Side-chain replacements in a nanobody against an ArnR1-like protein

The surface covered by this nanobody is mostly helical, with hydrophobic side chains bordered by charged residues and an adjoining loop. It belongs to an ArnR1-like winged helix-turn-helix domain-containing protein from Thermoplasmata, and the sequence may represent just one domain. All structures and binding effects described here were computed, not measured.

Target sequence: MAKRPISAFDSTYVFPILKRVLVQGEVKLDDLVDIGKYNTLCPRMDMLVENGILNVAFRRTGRQCKIYTLTRRGFNLISALILSDSIFSDTLDITDSELKELLKPIMKHTRYASYAE

Starting nanobody: EVQLVESGGGQVETGGSLRLSCQASGSTSGIVVMAWFRQRPGKEREFVATIYIGSGSTTYGSSVKGRFTISRDNAKSTVYLQMNSLKPEDTAVYYCYAHGVYGRSWGQGTQVTVSS

Co-folded model of the target and the binder:
Amino acid sequence: MAKRPISAFDSTYVFPILKRVLVQGEVKLDDLVDIGKYNTLCPRMDMLVENGILNVAFRRTGRQCKIYTLTRRGFNLISALILSDSIFSDTLDITDSELKELLKPIMKHTRYASYAE
Amino acid sequence: EVQLVESGGGQVETGGSLRLSCQASGSTSGIVVMAWFRQRPGKEREFVATIYIGSGSTTYGSSVKGRFTISRDNAKSTVYLQMNSLKPEDTAVYYCYAHGVYGRSWGQGTQVTVSS
């Protein structure tokens, strides 16, 4: 029974990347250069696409470039991460029961929802 | 930072309807979830409804399910709580809540009073 999250959940780079995609709606790799270098970011973007967290599309107006957006699963992931981060804050002013209620909708919209009550 | 302003509270007879609004301003693009909570006199705060801004997914507290509907405008800056078939036990201060990349915020609360 592993106690660590799956490696796709790399909080050093994955959390900042997903927050940026959430805030901007869509991103190019150049939008992320303050988070990490190209050789650090590219494998993580590929991993996020492979795991169904991000969509990638190609823009063909002039130069072709990759555009990344959140999938529904990706939106649920960043939402859960944001809400979970509040657990470590001294300023959490919602109860565990209230947090559970806030999380229910994103549990209902995954294939996992058929296994979670 | 996000600021929340509620409106639409007031007094209504049993069986009536009210629509609450919560307008978010500031760094709203990072909001993932908005919700309504309420606090009845002398009672603990209770969950009413939640909506996820990106997906539109919703959940309701058991005491309001089927009577209340949470929704958002096309710009996603305002969230509504449509309250139908109101009962005296719905009398409470209703609070809007938002959570996102830039933290969490509560509104000031708006009073709803349902008279017999």

Numbering runs sequentially along each chain, without an antibody numbering scheme. Each variant was made from the best design so far and compared with it, beginning with the starting nanobody.

The first variant had tryptophan in place of Val33 in CDR1 and aspartate in place of Tyr97 in CDR3. Predicted affinity was much lower. Tyr97 had rested against the target's Ile94 and Leu102, while Val33 only grazed Leu83 and Leu102. The variant could not be placed reliably on the target. A charge beside hydrophobic residues or an oversized ring could have been responsible, and both replacements were dropped.

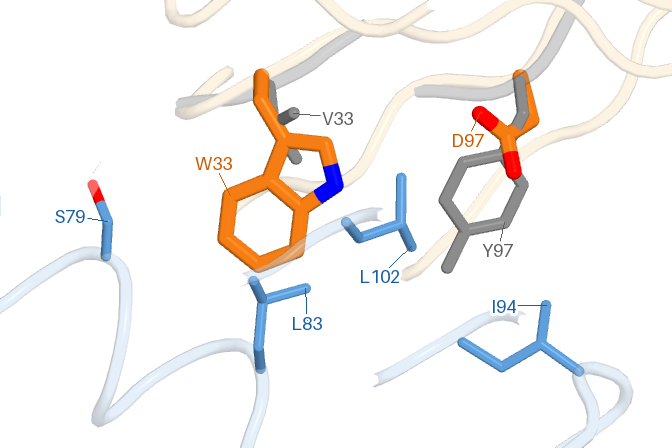
Trp33 and Asp97 overlaid on the earlier pose near the target's Leu83, Ile94 and Leu102, with old side chains gray, new ones orange and target residues blue. The close-ups each come from a single predicted structure, whose polar contacts are dashed; the text follows the consensus of the predictions, so the two can differ.

Lysine in place of Ser29 in CDR1, together with leucine in place of Ile53 in CDR2, was predicted to improve binding. Before and after, position 29 only brushed the target's Leu22 and Val23, and position 53 its Phe75. These contacts neither explained the gain nor showed which replacement mattered. Both were carried forward.

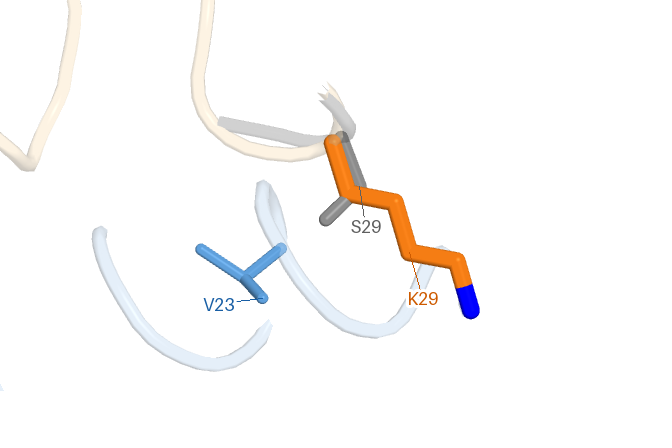
Lysine in place of Ser29, beside the target's Val23.

With isoleucine in place of Val101 and threonine in place of Arg104, both in CDR3, the modelled interaction became far weaker. Val101 had lain against the target's Lys19 and Val23. Arg104 had formed a hydrogen bond to the backbone of target Thr91 and a salt bridge with Asp93. No dependable binding mode emerged. Short, neutral threonine cannot form that salt bridge, a plausible cause, although the isoleucine may have contributed. Neither was kept.

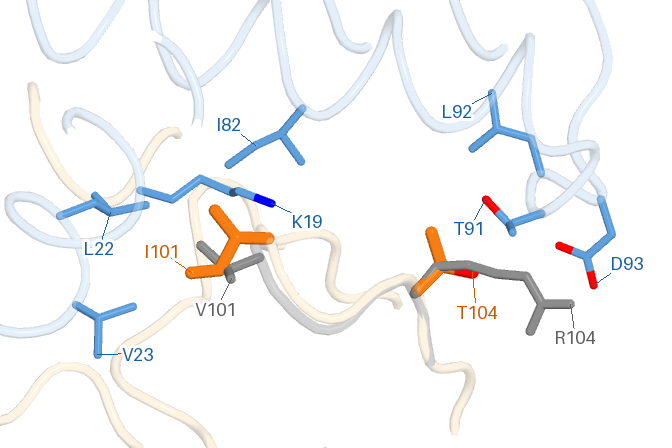
Ile101 and Thr104 superimposed on the earlier pose, with the target's Lys19, Val23, Thr91 and Asp93.

Tryptophan in place of Gly30 in CDR1 sharply decreased predicted affinity. The glycine had been at the edge of contact with the target's Leu22 and Val23. The new ring settled against Val23, but the nanobody's Val101 lost its own contact with that residue. One contact had been traded for another, and the loop may also have needed glycine's backbone freedom, so Gly30 stayed.

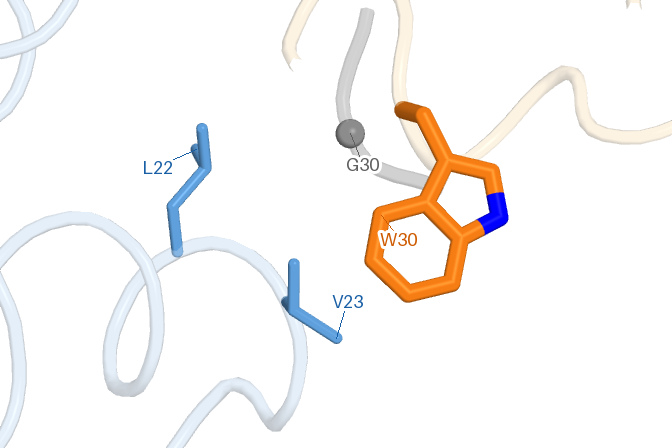
Tryptophan in place of Gly30, near the target's Leu22 and Val23.

Next came lysine in place of Gly54 in CDR2 and leucine in place of Val101 in CDR3, a pair predicted to impair binding severely. Gly54 had skimmed the target's Phe75, and Val101 had met Lys19 and Val23. The new complex was too uncertain to interpret, and the pair was discarded. Both variants that enlarged Val101 had fared badly, hinting at limited room, but neither changed it alone.

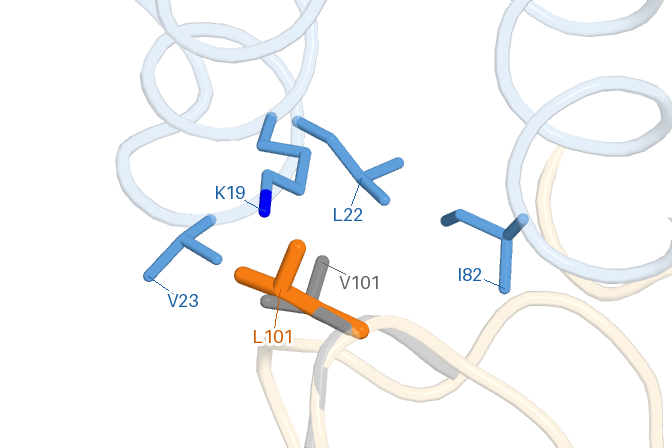
Leu101 overlaid on the earlier pose, among the target's Lys19, Leu22, Val23 and Ile82.

Predicted affinity was also far lower with phenylalanine in place of Gly100 in CDR3. The glycine had made only marginal contact with the target's Ile82. A ring might seem a good partner for isoleucine, yet the variant had no trustworthy placement. Glycine may have allowed a close approach or a necessary bend in the loop, and it was retained.

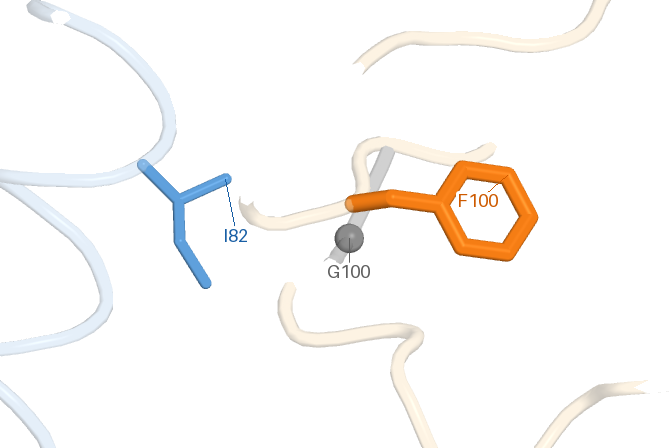
Phe100 superimposed on the earlier pose, next to the target's Ile82.

Another variant carried tyrosine in place of both Val32 in CDR1 and Ser55 in CDR2. The modelled interaction was much weaker. Val32 had nestled against the target's Leu22, Phe75 and Ser79, whereas Ser55 lay just within reach of Arg72 and Phe75. No credible complex was obtained. A large ring at the already enclosed position 32 could have caused crowding, but this variant could not separate the two effects, and it was set aside.

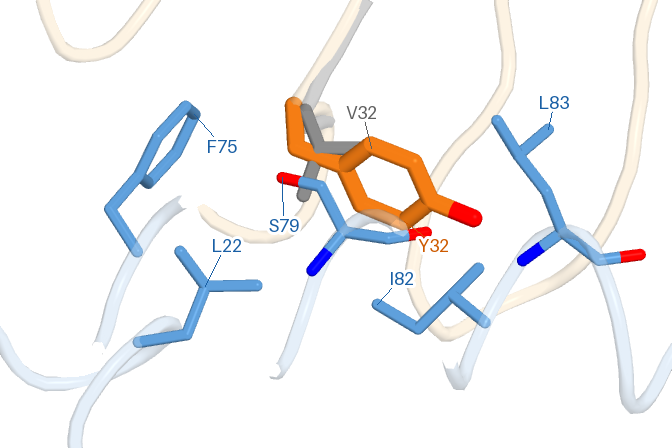
Tyr32 overlaid on the earlier pose, with the target's Leu22, Phe75 and Ser79.

Methionine in place of Thr59 in CDR2 brought a large decrease in predicted affinity. Threonine had sat against the target's Lys104 and Pro105, and without it the nanobody's placement became uncertain. A short, branched side chain probably suited this spot better than a long, flexible one. Thr59 remained.

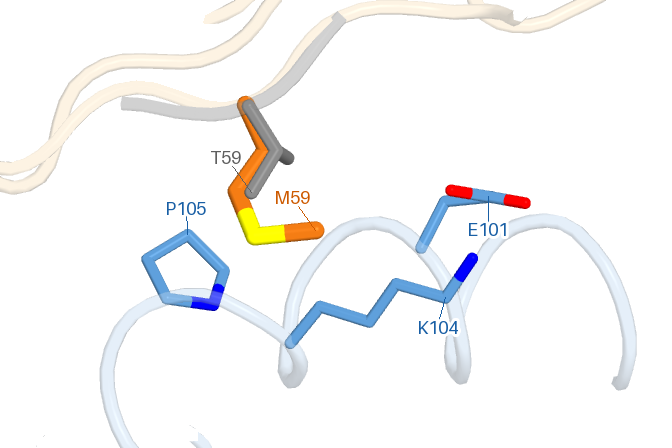
Met59 superimposed on the earlier pose, near the target's Glu101, Lys104 and Pro105.

With phenylalanine in place of Tyr97 in CDR3, predicted affinity was lower. Both rings leaned on the target's Ile94 and Leu102, so the contacts did not account for the loss. The only chemical difference was tyrosine's hydroxyl, which evidently mattered in the model despite forming no identified hydrogen bond to the target. Tyrosine was kept.

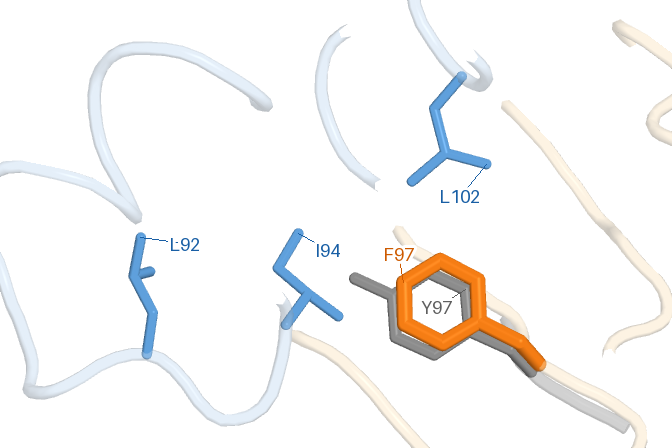
Phenylalanine in place of Tyr97, beside the target's Leu92, Ile94 and Leu102.

Leucine in place of Tyr52 in CDR2 was predicted to impair binding greatly. Tyr52 had fitted among the target's Phe75, Ser79, Leu102, Pro105 and Ile106 and made a hydrogen bond to the backbone of Leu102. Leucine has neither the broad ring nor the hydroxyl, which probably explains why no convincing complex formed. It was not adopted.

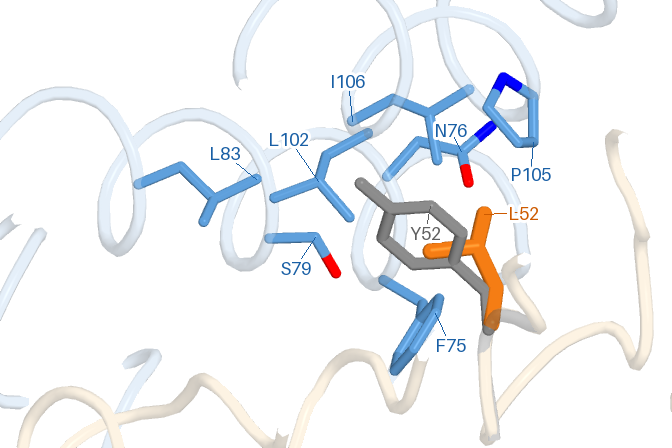
Leu52 overlaid on the earlier pose, among the target's Phe75, Ser79, Leu102, Pro105 and Ile106.

The modelled interaction weakened markedly with valine in place of Gly30 in CDR1 and tryptophan in place of Ser55 in CDR2. The original residues had been only loosely associated with the target, Gly30 near Leu22 and Val23 and Ser55 near Arg72 and Phe75. The variant's position was unreliable. Losing Gly30 had been costly before, so the tryptophan could not be judged separately. Both were dropped.

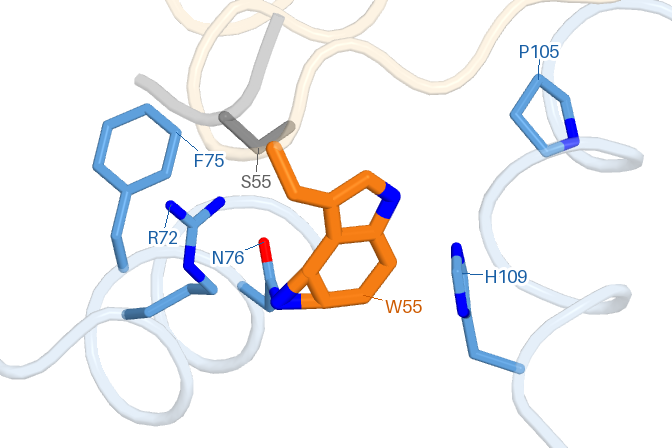
Tryptophan in place of Ser55, with the target's Arg72, Phe75 and Asn76.

Phenylalanine in place of Tyr52 in CDR2, combined with threonine in place of Gly100 in CDR3, gave much lower predicted affinity. The binding mode could not be established. Phenylalanine preserved the ring but could not make the hydrogen bond to the target's Leu102 backbone, while threonine added bulk near its Ile82. Either could have done the damage, and neither was retained.

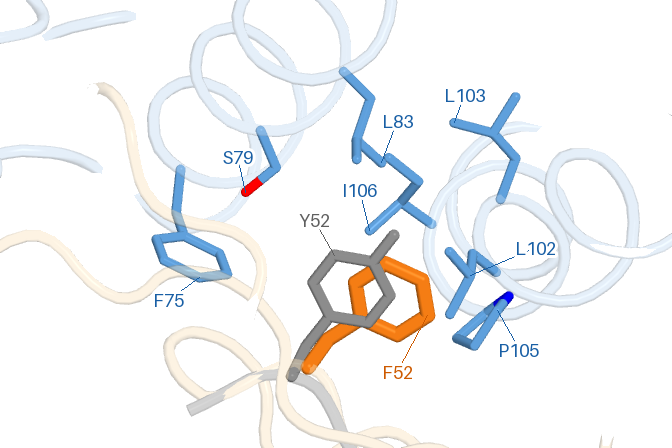
Phe52 superimposed on the earlier pose, with the target's Phe75, Ser79, Leu102 and Pro105.

A variant with isoleucine in place of Gly30 in CDR1 and leucine in place of Tyr52 in CDR2 showed a steep decrease in predicted affinity. Its placement was again doubtful. Leu52 alone had been enough for such a result, so little could be learned about isoleucine near the target's Leu22 and Val23. The best design so far was unchanged.

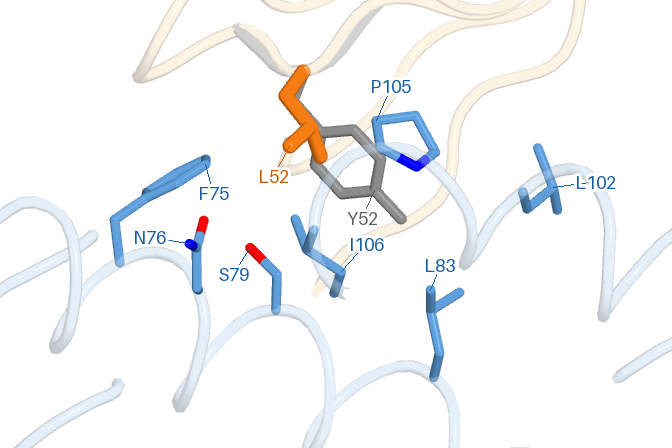
Leu52 overlaid on the earlier pose, near the target's Phe75, Leu102, Pro105 and Ile106.

Asparagine in place of Gly54 and lysine in place of Thr58, both in CDR2, left predicted affinity about the same. Asn54 made fuller contact with the target's Phe75 than glycine had. Lys58 grazed target Pro105, as threonine had, and just reached Lys108. The added contact brought no net benefit, so the pair was not carried forward.

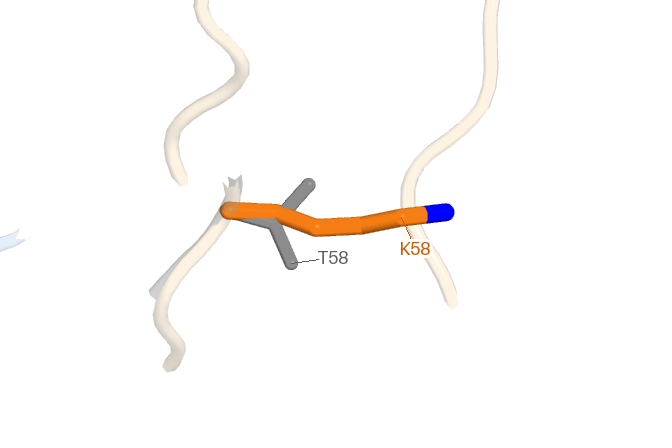
Lysine in place of Thr58, with no target residue close enough to be drawn.

Tyrosine in place of Ser55 in CDR2, this time alone, increased predicted affinity. Where serine had hardly reached the target's Arg72 and Phe75, tyrosine lay against Thr71, Arg72 and Phe75 and formed hydrogen bonds to the backbone of Leu70 and Arg72. Elsewhere, the nanobody's Thr50 gained contact with target Leu102 and its Ser57 with Pro105, while its Phe37 lost contact with Leu102. A ring tipped with a hydroxyl seemed well suited to this mix of side-chain surface and accessible backbone. Tyr55 was carried forward, and the result pointed to Tyr32 as the likely problem in the earlier double-tyrosine variant.

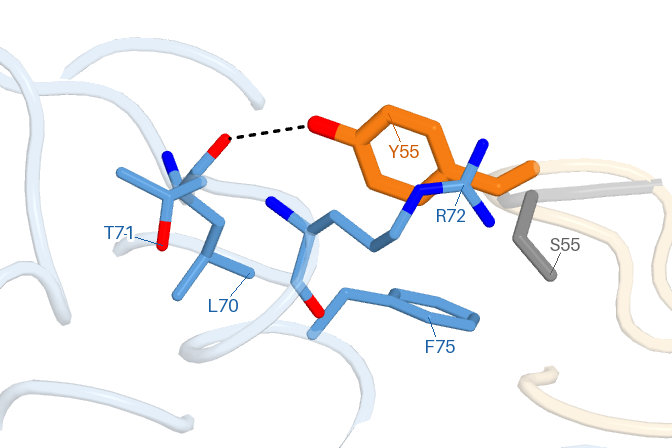
Tyrosine in place of Ser55, with the target's Leu70, Thr71, Arg72 and Phe75.

With leucine in place of Val33 in CDR1 and glycine in place of Ser57 in CDR2, the modelled interaction grew stronger. Val33 had by now come to rest against the target's Leu102, and leucine kept that contact while extending to Leu83. Gly57 gave up most of serine's contact with target Pro105. A modest hydrophobic extension, well short of tryptophan's bulk, was a plausible source of the gain, though glycine's share was unknown. Both joined the best design so far.

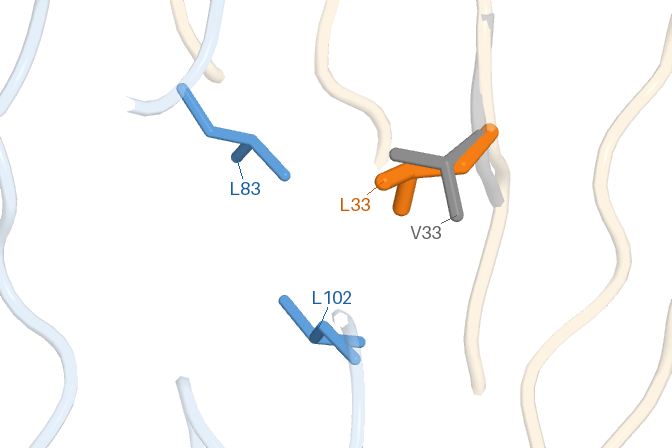
Leucine in place of Val33, beside the target's Leu83 and Leu102.

Histidine in place of Tyr97 in CDR3 made predicted affinity much lower. The smaller, more polar ring scarcely reached the target's Ile94 and Leu102, which tyrosine had covered. The nanobody's Tyr55 also lost its backbone hydrogen bonds and its contact with target Thr71, while touching Asn76 instead, and framework Phe37 regained target Leu102. These distant changes suggested that Tyr97 helped seat the whole nanobody, and it stayed.

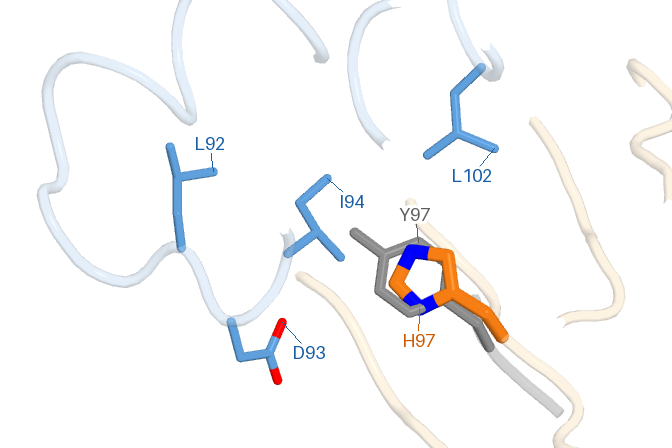
Histidine in place of Tyr97, near the target's Asp93, Ile94 and Leu102.

Arginine in place of His99 in CDR3 was predicted to impair binding substantially. Histidine had rested on the target's Leu83 and formed a hydrogen bond with Ser86. The arginine variant could not be positioned with any certainty. A long, charged side chain probably fitted poorly where a compact ring had served both a hydrophobic and a polar neighbour, so His99 was kept.

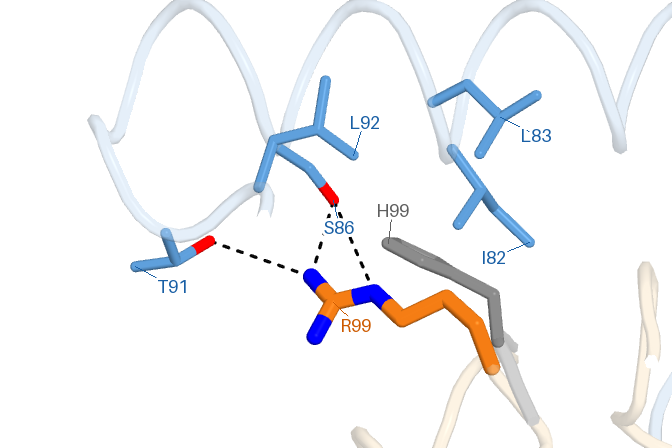
Arg99 superimposed on the earlier pose, with the target's Ile82, Leu83 and Ser86.

Predicted affinity decreased greatly with arginine in place of Gly54 in CDR2 and valine in place of Gly100 in CDR3. Arg54 made closer contact with the target's Phe75, while Val100, like glycine, only brushed Ile82. The nanobody's Val101 gained contact with that isoleucine, and its Arg104 a hydrogen bond to the target's Thr91 backbone. However, Val32 came away from target Leu22 and Phe75, and Tyr55 lost its hydrogen bond to Leu70. Earlier results made the loss of Gly100 a suspect, without excluding the arginine. Neither replacement was kept.

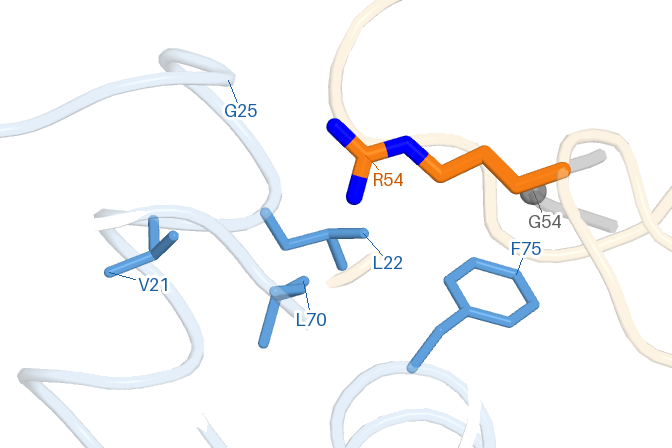
Arginine in place of Gly54, with the target's Leu22, Leu70 and Phe75.

The best design overall carried Lys29, Leu33, Leu53, Tyr55 and Gly57. Its predicted affinity was much higher than that of the starting nanobody, and its interface was modelled with confidence.

Final nanobody: EVQLVESGGGQVETGGSLRLSCQASGSTKGIVLMAWFRQRPGKEREFVATIYLGYGGTTYGSSVKGRFTISRDNAKSTVYLQMNSLKPEDTAVYYCYAHGVYGRSWGQGTQVTVSS

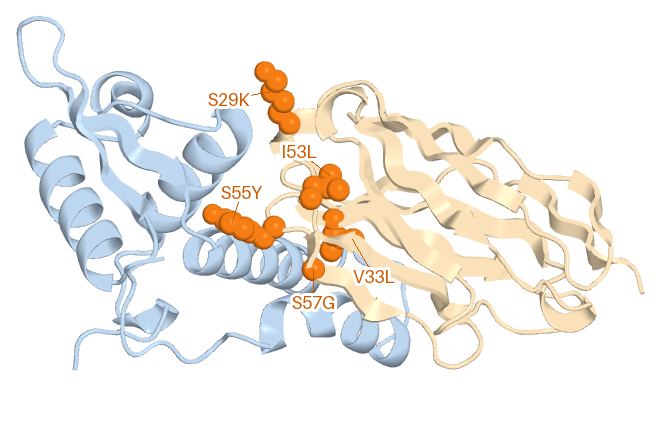
The whole final complex, with the target pale blue, the nanobody pale orange and the side chains that differ from the start as orange spheres.

The predictions favored a close hydrophobic fit over the target's helices, supported by hydrogen bonds. Tyrosine was preferred at nanobody position 52, by the target's Leu102 and Pro105; at 55, by the backbone of Leu70 and Arg72; and at 97, against Ile94 and Leu102. Compact side chains suited the neighbouring sites: Val32 against target Leu22 and Phe75, Thr59 against Lys104 and Pro105, and His99 by Leu83 and Ser86. Leu33 reached the target's Leu83 and Leu102, although it was tested only together with Gly57.

The acidic edge of the target was met by positive charge, with the nanobody's Arg104 pairing with target Asp93 and framework Arg45 with Glu98. Framework Phe37, Phe47 and Trp106 added aromatic contact, but the framework was never varied.

The predictions argued against replacing Gly30 or Gly100, altering Tyr52 or Tyr97, or putting long side chains at positions 59 and 99. Less directly, they discouraged large rings at 32 and 33, extra bulk at 101 and the loss of Arg104. A new contact was not enough in itself, especially when established ones were lost along the way.